# Fitting a helical minibinder to the strands of an Ig-like domain

The surface this binder covers is a patch of beta strands and neighboring loops on an Ig-like domain-containing protein from Streptomyces. It is rich in small and polar residues, such as alanine, glycine, serine, threonine and asparagine.

Target sequence: MHKNLLRASAVGAASIAFCALISVSQSATAAQTCSGATSNGRIQSMPGAIPEAQLNAPVCVESLPEGKVRGKATVNWAFINDGQSDLTSKRFTSFKVTTRLESRAPGGADAVVNSKTCDLTATINANAEGSLTCLTPAAILDPSKQWSGDATVVYDIEGDAKGAITWQLTGSPLMS

Starting minibinder, 65 residues: MKEPIKKFIKLYKRLQKLGKPDDYLMRFYMRIFLYYAKKPDSPEAIEQAEEILELIEQYINELEQ

Co-folded model of the target and the binder:
Amino acid sequence: MHKNLLRASAVGAASIAFCALISVSQSATAAQTCSGATSNGRIQSMPGAIPEAQLNAPVCVESLPEGKVRGKATVNWAFINDGQSDLTSKRFTSFKVTTRLESRAPGGADAVVNSKTCDLTATINANAEGSLTCLTPAAILDPSKQWSGDATVVYDIEGDAKGAITWQLTGSPLMS
Amino acid sequence: MKEPIKKFIKLYKRLQKLGKPDDYLMRFYMRIFLYYAKKPDSPEAIEQAEEILELIEQYINELEQ
């Protein structure tokens, strides 16, 4: 029996207010998709009496208000304190992170859209622990593309005579 | 710094329910959070503390999976 043609009709009122309420849901809240918490961990041996450096560097892709997107890498450090006695030695001659915002067409290859190199040298030398974030410039989020963050850390240890060390980080998953 | 510390306590209780208060990465993050939480209040210190809390929360979410 499918003859239920009697419908309650809206009388006298256009449904205008309902559309206005829906428009408020376009909040400018940022969201991010990050590499796993353990994906980018490293313990770096240091020369002399300097404690080992514990490093952790999550990599994210972040959506922003106004249809923007950026890459984000955060470098977290702490010097593991067993027997530490040398607080005056410079730890690194250089410590830099390069963050990359990448996109691809589905099934295609990643291409770098924006990048930023941040110099953490002074801060990591001055502080036994800390956190610093390196952000790419924002780009327009093309919804036909798949987006991710990537990053590389390059550092050179004072006094170890081994030159620069390159640490290729695991990038973020594709933005959800 | 009152609101970041309240959030830290809630996250620590979640970690305790998982039976993992000695997790190596969590101890590393908590050390960094406490470093910023002990600084005189400033917009910068609060922002840094909040960013570490975001990492702590994300890691706890992964552990709860």
């Amino acid at each position: 029996m499918h003859k239920n043609l009697l419908r309650a009709s809206a009388v006298g009122a256009a449904s205008i207010a309902f559309c206005a309420l829906i428009s408020v849901s376009q909040s400018a809240t940022a969201a991010q998709t990050c590499s796993g918490a353990t994906s980018n961990g490293r313990i770096q041996s240091m020369p002399g009496a300097i404690p080992e450096a514990q490093l952790n560097a999550p990599v994210c892709v972040e959506s922003l208000p106004e249809g923007k997107v950026r890459g984000k890498a955060t470098v977290n450090w702490a010097f593991i304190n067993d027997g530490q006695s040398d607080l005056t030695s410079k730890r690194f001659t250089s410590f830099k992170v390069t963050t990359r915002l990448e996109s691809r067409a589905p099934g295609g290859a990643d291409a770098v859209v924006n990048s930023k190199t941040c110099d953490l040298t002074a801060t990591i030398n001055a502080n036994a622990e800390g956190s610093l974030t390196c952000l790419t410039p924002a780009a327009i989020l093309d919804p036909s593309k798949q987006w991710s963050g990537d990053a590389t850390v390059v550092y050179d240890i004072e006094g170890d005579a081994k030159g620069a060390i390159t640490w290729q980080l695991t990038g973020s998953p594709l933005m959800s | 710094m009152k609101e970041p510390i309240k959030k830290f306590i809630k996250l620590y209780k979640r970690l305790q329910k998982l039976g993992k208060p000695d997790d190596y990465l969590m101890r590393f993050y908590m050390r960094i959070f406490l470093y910023y939480a002990k600084k005189p209040d400033s917009p910068e210190a609060i922002e840094q503390a909040e960013e570490i809390l975001e990492l702590i929360e994300q890691y706890i979410n992964e552990l709860e999976q």

The binder's second helix lies across target Q54, N56, N76 to F79 and N127 to S131. Its third helix reaches target Q32, P58 and the loop from G36 to T38. Each variant is made from the baseline, meaning the best design so far, and compared with it. Both the structures and the effects on binding are computed, not measured, and may be mistaken.

## The two helices facing the target

The first edit, Q48L, replaces a third-helix glutamine that hydrogen bonds to the backbone of target S131. Predicted affinity falls sharply, and the binder can no longer be placed reliably. A leucine side chain cannot form that bond, which may be part of the reason.

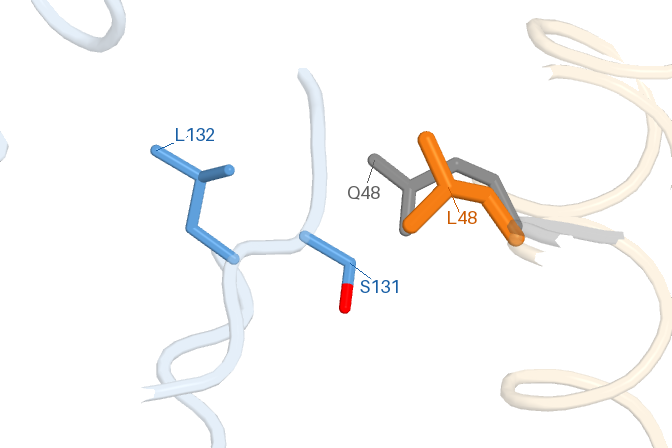
Q48L laid onto the baseline pose near target S131 and L132, with the old side chain gray, the new one orange and target residues blue. These views use one predicted model apiece and draw its polar contacts as dashes; the discussion ignores those that don't recur across predictions.

F28Y, I32V and L55E come together. Binder F28 rests against target Q54, N56, N76, W77 and A78, while I32 covers target N76 and G130, and L55 meets target P58. The variant ranks far worse, with no dependable pose. An added hydroxyl, a shorter side chain or a new charge could each disturb the packing, but their effects cannot be separated.

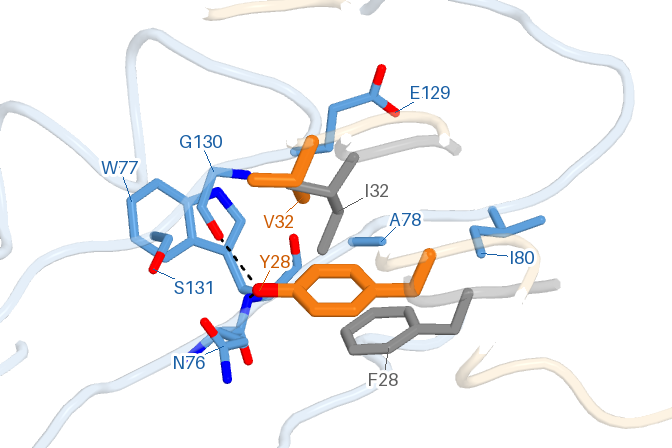
F28Y and I32V with target N76, W77, A78 and E129 to S131.

E51I changes a third-helix glutamate that has no consistent partner on the target. The modelled interaction gets much weaker, and its geometry becomes uncertain. The baseline's contacts do not explain this.

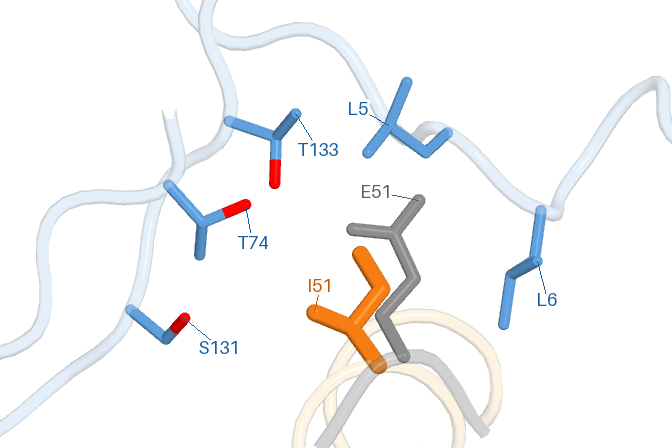
E51I with target T74, S131 and T133.

The next variant combines Y24F, F28N and I52S. Binder Y24 lies against target I43 and Q54 and hydrogen bonds to the latter, F28 fills the central patch around target W77, and I52 only grazes target N76 and S131. It is predicted to bind far worse, and no clear arrangement emerges. Losing the F28 ring is a plausible cause, though the missing hydroxyl and the smaller residue at 52 may contribute.

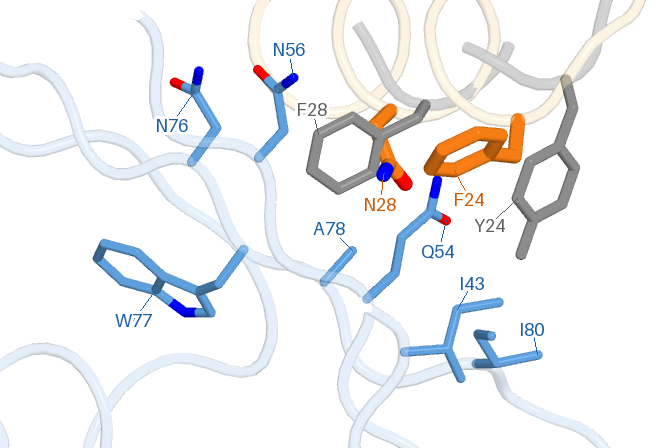
F28N and Y24F laid onto the baseline pose near target I43, Q54, N56 and W77.

## Around the target's A37 loop

L25A trims a second-helix leucine that leans on target A37. The edit is computed to be strongly unfavorable. The alanine just brushes target T38, binder Y29 gains a hydrogen bond to the backbone of target A37, and binder Q48 loses its bond to target S131. Removing bulk here seems to alter the fit beyond the edited position.

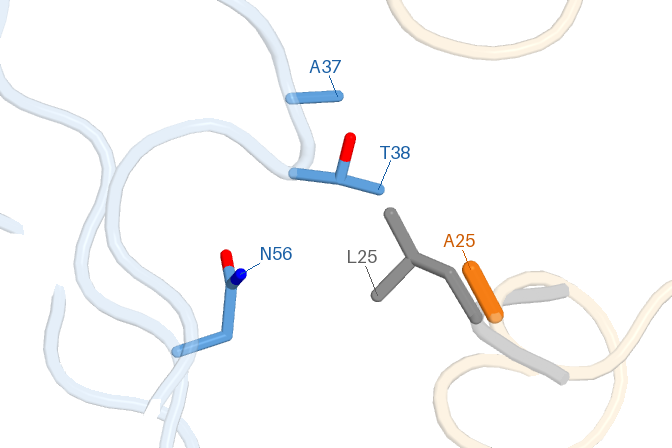
L25A with target A37, T38 and N56.

Y29T, Q58N and Y59T shorten side chains in the same region. Binder Y29 touches and hydrogen bonds to target N56, Q58 skims target Q32 and C34, and Y59 covers target A37 and T38. Predicted affinity drops steeply, leaving no trustworthy pose. Threonine probably cannot span the distances the tyrosines do, although no single edit can be blamed.

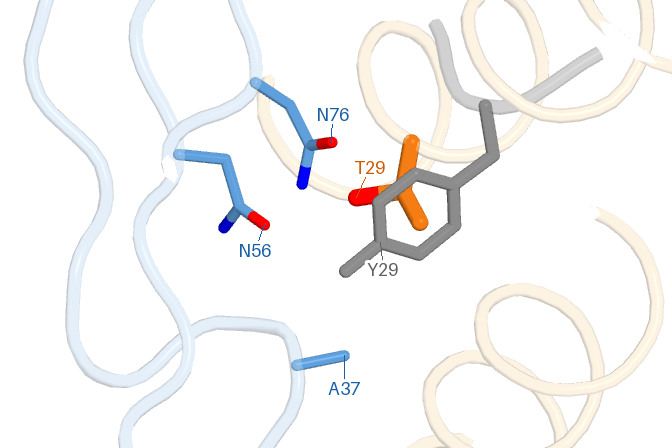
Y29T with target A37, N56 and N76.

## The S131 edge and the binder's periphery

Q48G removes the binder side chain that bonds to the backbone of target S131. This variant ranks far below the baseline, and its placement is unresolved. Like leucine, glycine cannot replace the glutamine's amide, and its flexibility may also loosen the helix.

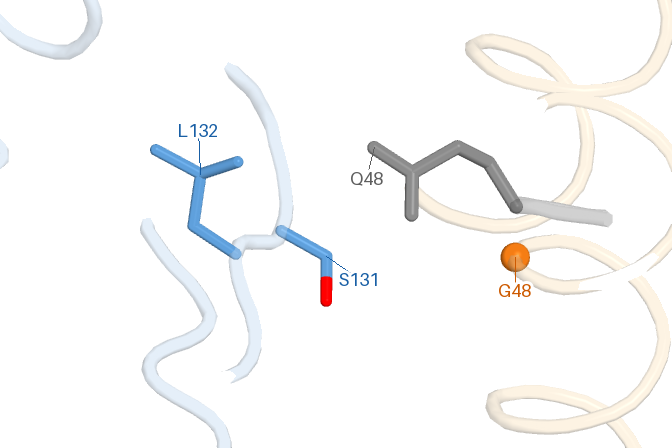
Q48G with target S131 and L132.

K2E in the binder's first helix is joined by P21L and S42D in its loops. None of the original residues keeps steady contact with the target. The modelled interaction weakens greatly and has no settled geometry. Contacts offer no explanation, though changes in charge or loop shape might act indirectly.

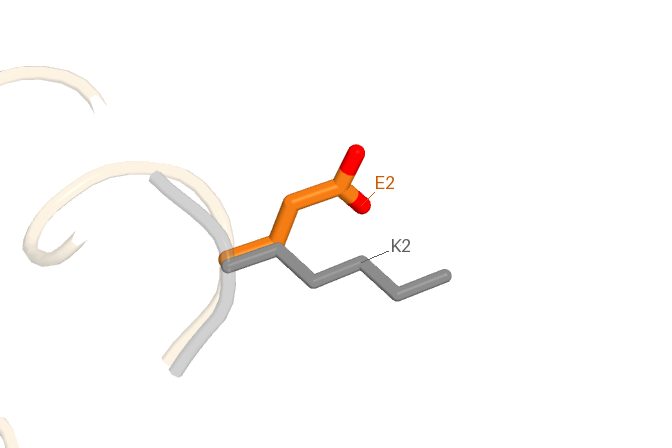
K2E laid onto the baseline pose, with no target residue close enough to draw.

## The central strands and target P58

K2E appears again, now with F28L and L55I. Binder K2 has no regular partner, F28 occupies the central patch, and L55 touches target P58. The combination is predicted to bind much worse.

Binder E2 still has no partner and I55 keeps target P58. L28 retains most of the ring's neighbors but trades target N56 for the target's own L55. Binder L25 moves from target A37 to N56, and Q48 loses its backbone bond. Leucine may fill the patch less well than a flat ring does, but this variant does not isolate that edit.

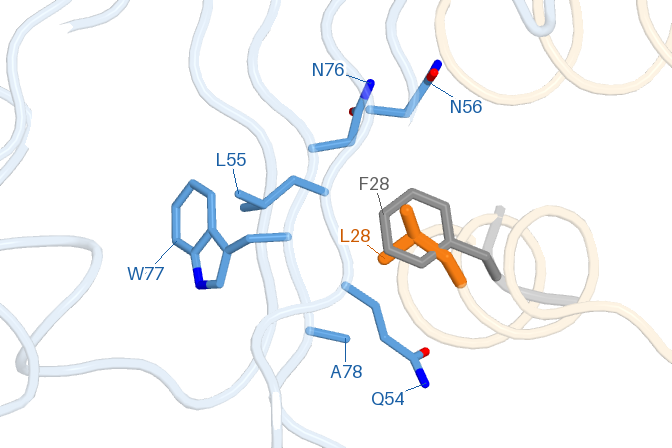
F28L with target Q54, L55, N56, N76, W77 and A78.

I32A, Y35R and L55Y alter both contacting helices. Binder I32 sits over target N76 and G130, Y35 rests on target E129 and hydrogen bonds to N127, and L55 lies against target P58. The set is computed to be highly unfavorable, with no reliable complex. Alanine could leave a gap while tyrosine crowds position 55, and arginine gives up an aromatic face.

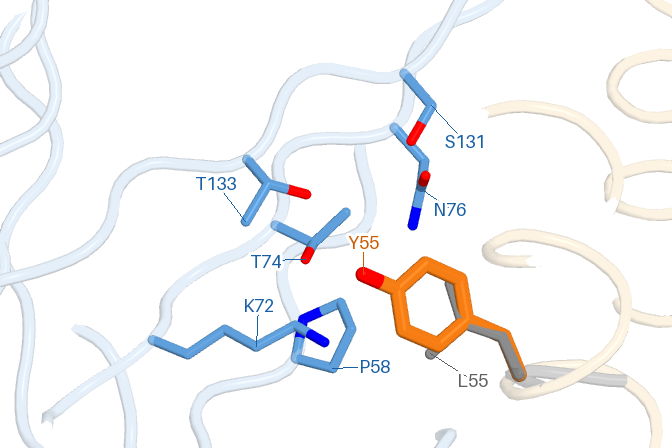
L55Y laid onto the baseline pose near target P58, K72, T74 and N76.

## From target E129 across to K72

Y29F, R31N and E54S all change polar contacts. Binder Y29 hydrogen bonds to target N56, and E54 to target Q32. Binder R31 touches target A78, bonds to the backbone of F79 and forms a salt bridge with E129. Predicted affinity falls a long way, and the binder's position is left in doubt. A likely reason is that phenylalanine lacks the hydroxyl, while asparagine and serine lack the reach and charge of the residues they replace.

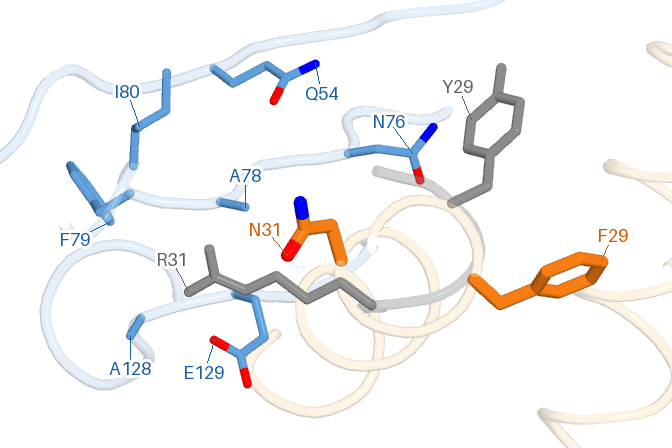
R31N and Y29F laid onto the baseline pose near target Q54, A78, F79 and E129.

I32M, Y35R and Y36L cluster on the second helix. Binder I32 contacts target N76 and G130, Y35 contacts target N127 and E129, and Y36 lies on target G130 while bonding to the backbone of S131. The variant ranks much worse and yields no convincing pose. Arginine could in principle pair with target E129, but neither variant containing Y35R shows a net benefit. Lost packing or hydrogen bonds may outweigh any attraction.

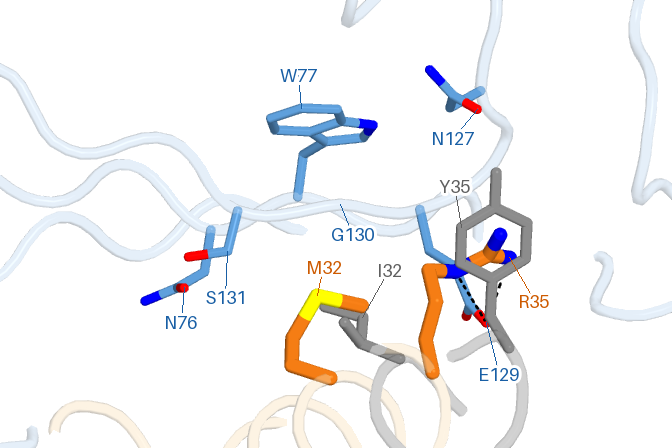
I32M and Y35R with target N76, N127, E129 and G130.

L55K, on its own, replaces the binder leucine beside target P58. The modelled interaction becomes far weaker, and new contacts cannot be assigned with confidence. A long, positively charged side chain may be a poor match for a site close to target K72.

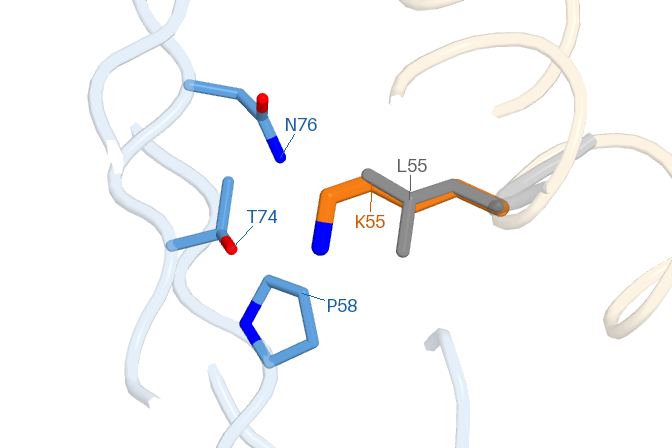
L55K laid onto the baseline pose near target P58, T74 and N76.

Y35F takes the hydroxyl off the binder tyrosine that hydrogen bonds to target N127 and rests on E129. Predicted affinity rises, and this variant becomes the baseline. The phenylalanine lies against both N127 and E129. The ring appears to be the useful part, and the hydroxyl's bond may not have repaid the cost of pulling it away from water.

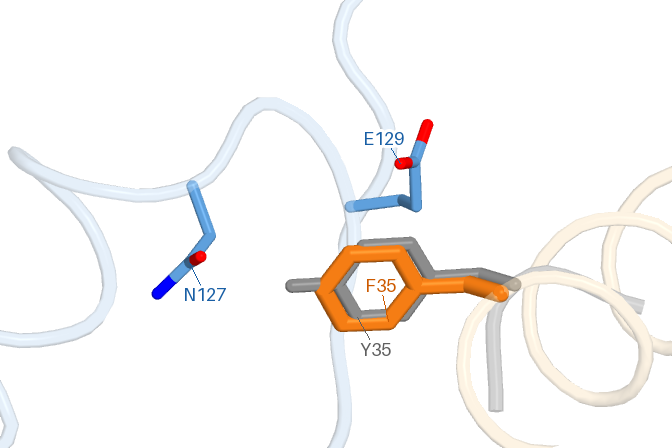
Y35F with target N127 and E129.

With F35 carried forward, Y36H, E54D and L55N are added together. In this baseline, binder Y36 covers target G130 and bonds to the backbone of S131, E54 forms a salt bridge with target K72, and L55 touches target P58. The variant is predicted to bind better, and all three edits are kept.

The binder shifts on the target. H36 hydrogen bonds to target S131 and N55 to target N76, while D54 only grazes target Q32. Binder E51 now lies against target K72 and bonds to T74, and F35 extends onto target G130. In exchange, binder L25, Y29 and R31 give up their packing against target A37, N56 and A78, respectively. The more compact side chains may let the helices settle into a better polar fit, but the credit belongs to the group.

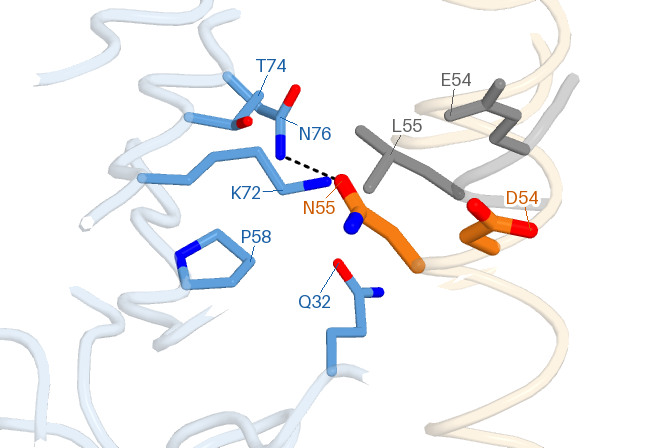
L55N and E54D with target Q32, P58, K72, T74 and N76.

## The whole interface

The best design overall carries Y35F, Y36H, E54D and L55N. It ranks far better than the start, and its interface is predicted with confidence.

Final sequence: MKEPIKKFIKLYKRLQKLGKPDDYLMRFYMRIFLFHAKKPDSPEAIEQAEEILDNIEQYINELEQ

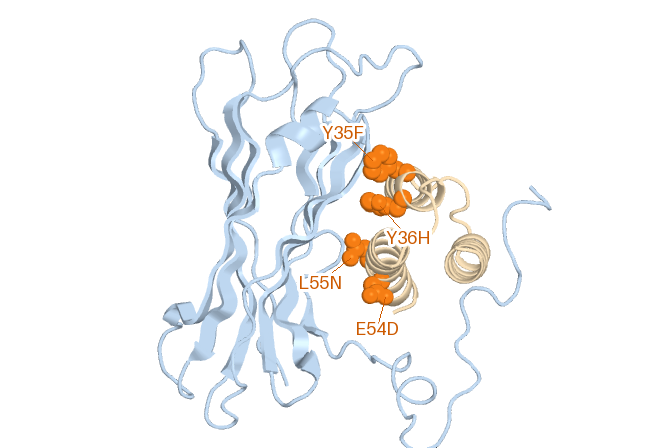
The final complex, with the target pale blue, the binder pale orange and side chains that differ from the start as orange spheres.

On the binder's second helix, the predictions favor a nonpolar center: F28 on the patch around target W77, I32 over target N76 and G130, and phenylalanine rather than tyrosine at 35. Around it, Y24 rests on target Q54, Y29 bonds to target N56, R31 pairs with target E129, and H36 bonds to target S131. Apart from position 35, the support for these choices comes from modelled contacts and combined edits.

On the third helix, they favor a glutamate at 51 that can reach target K72 and T74, and a compact, neutral asparagine at 55 facing target N76, at least alongside H36 and D54. Binder Q58, Y59 and E62 hold the target loop from S35 to T38 through backbone hydrogen bonds and packing.

The predictions disfavor lysine at binder position 55, isoleucine at 51, alanine at 25, leucine or glycine at 48, and every tested combination that replaces F28, Y29, R31 or I32. L25 and Q48 are not among the final design's main contacts, yet changing either in the starting design is computed to be very costly, so a modest-looking contact is weak evidence that a position is free to change.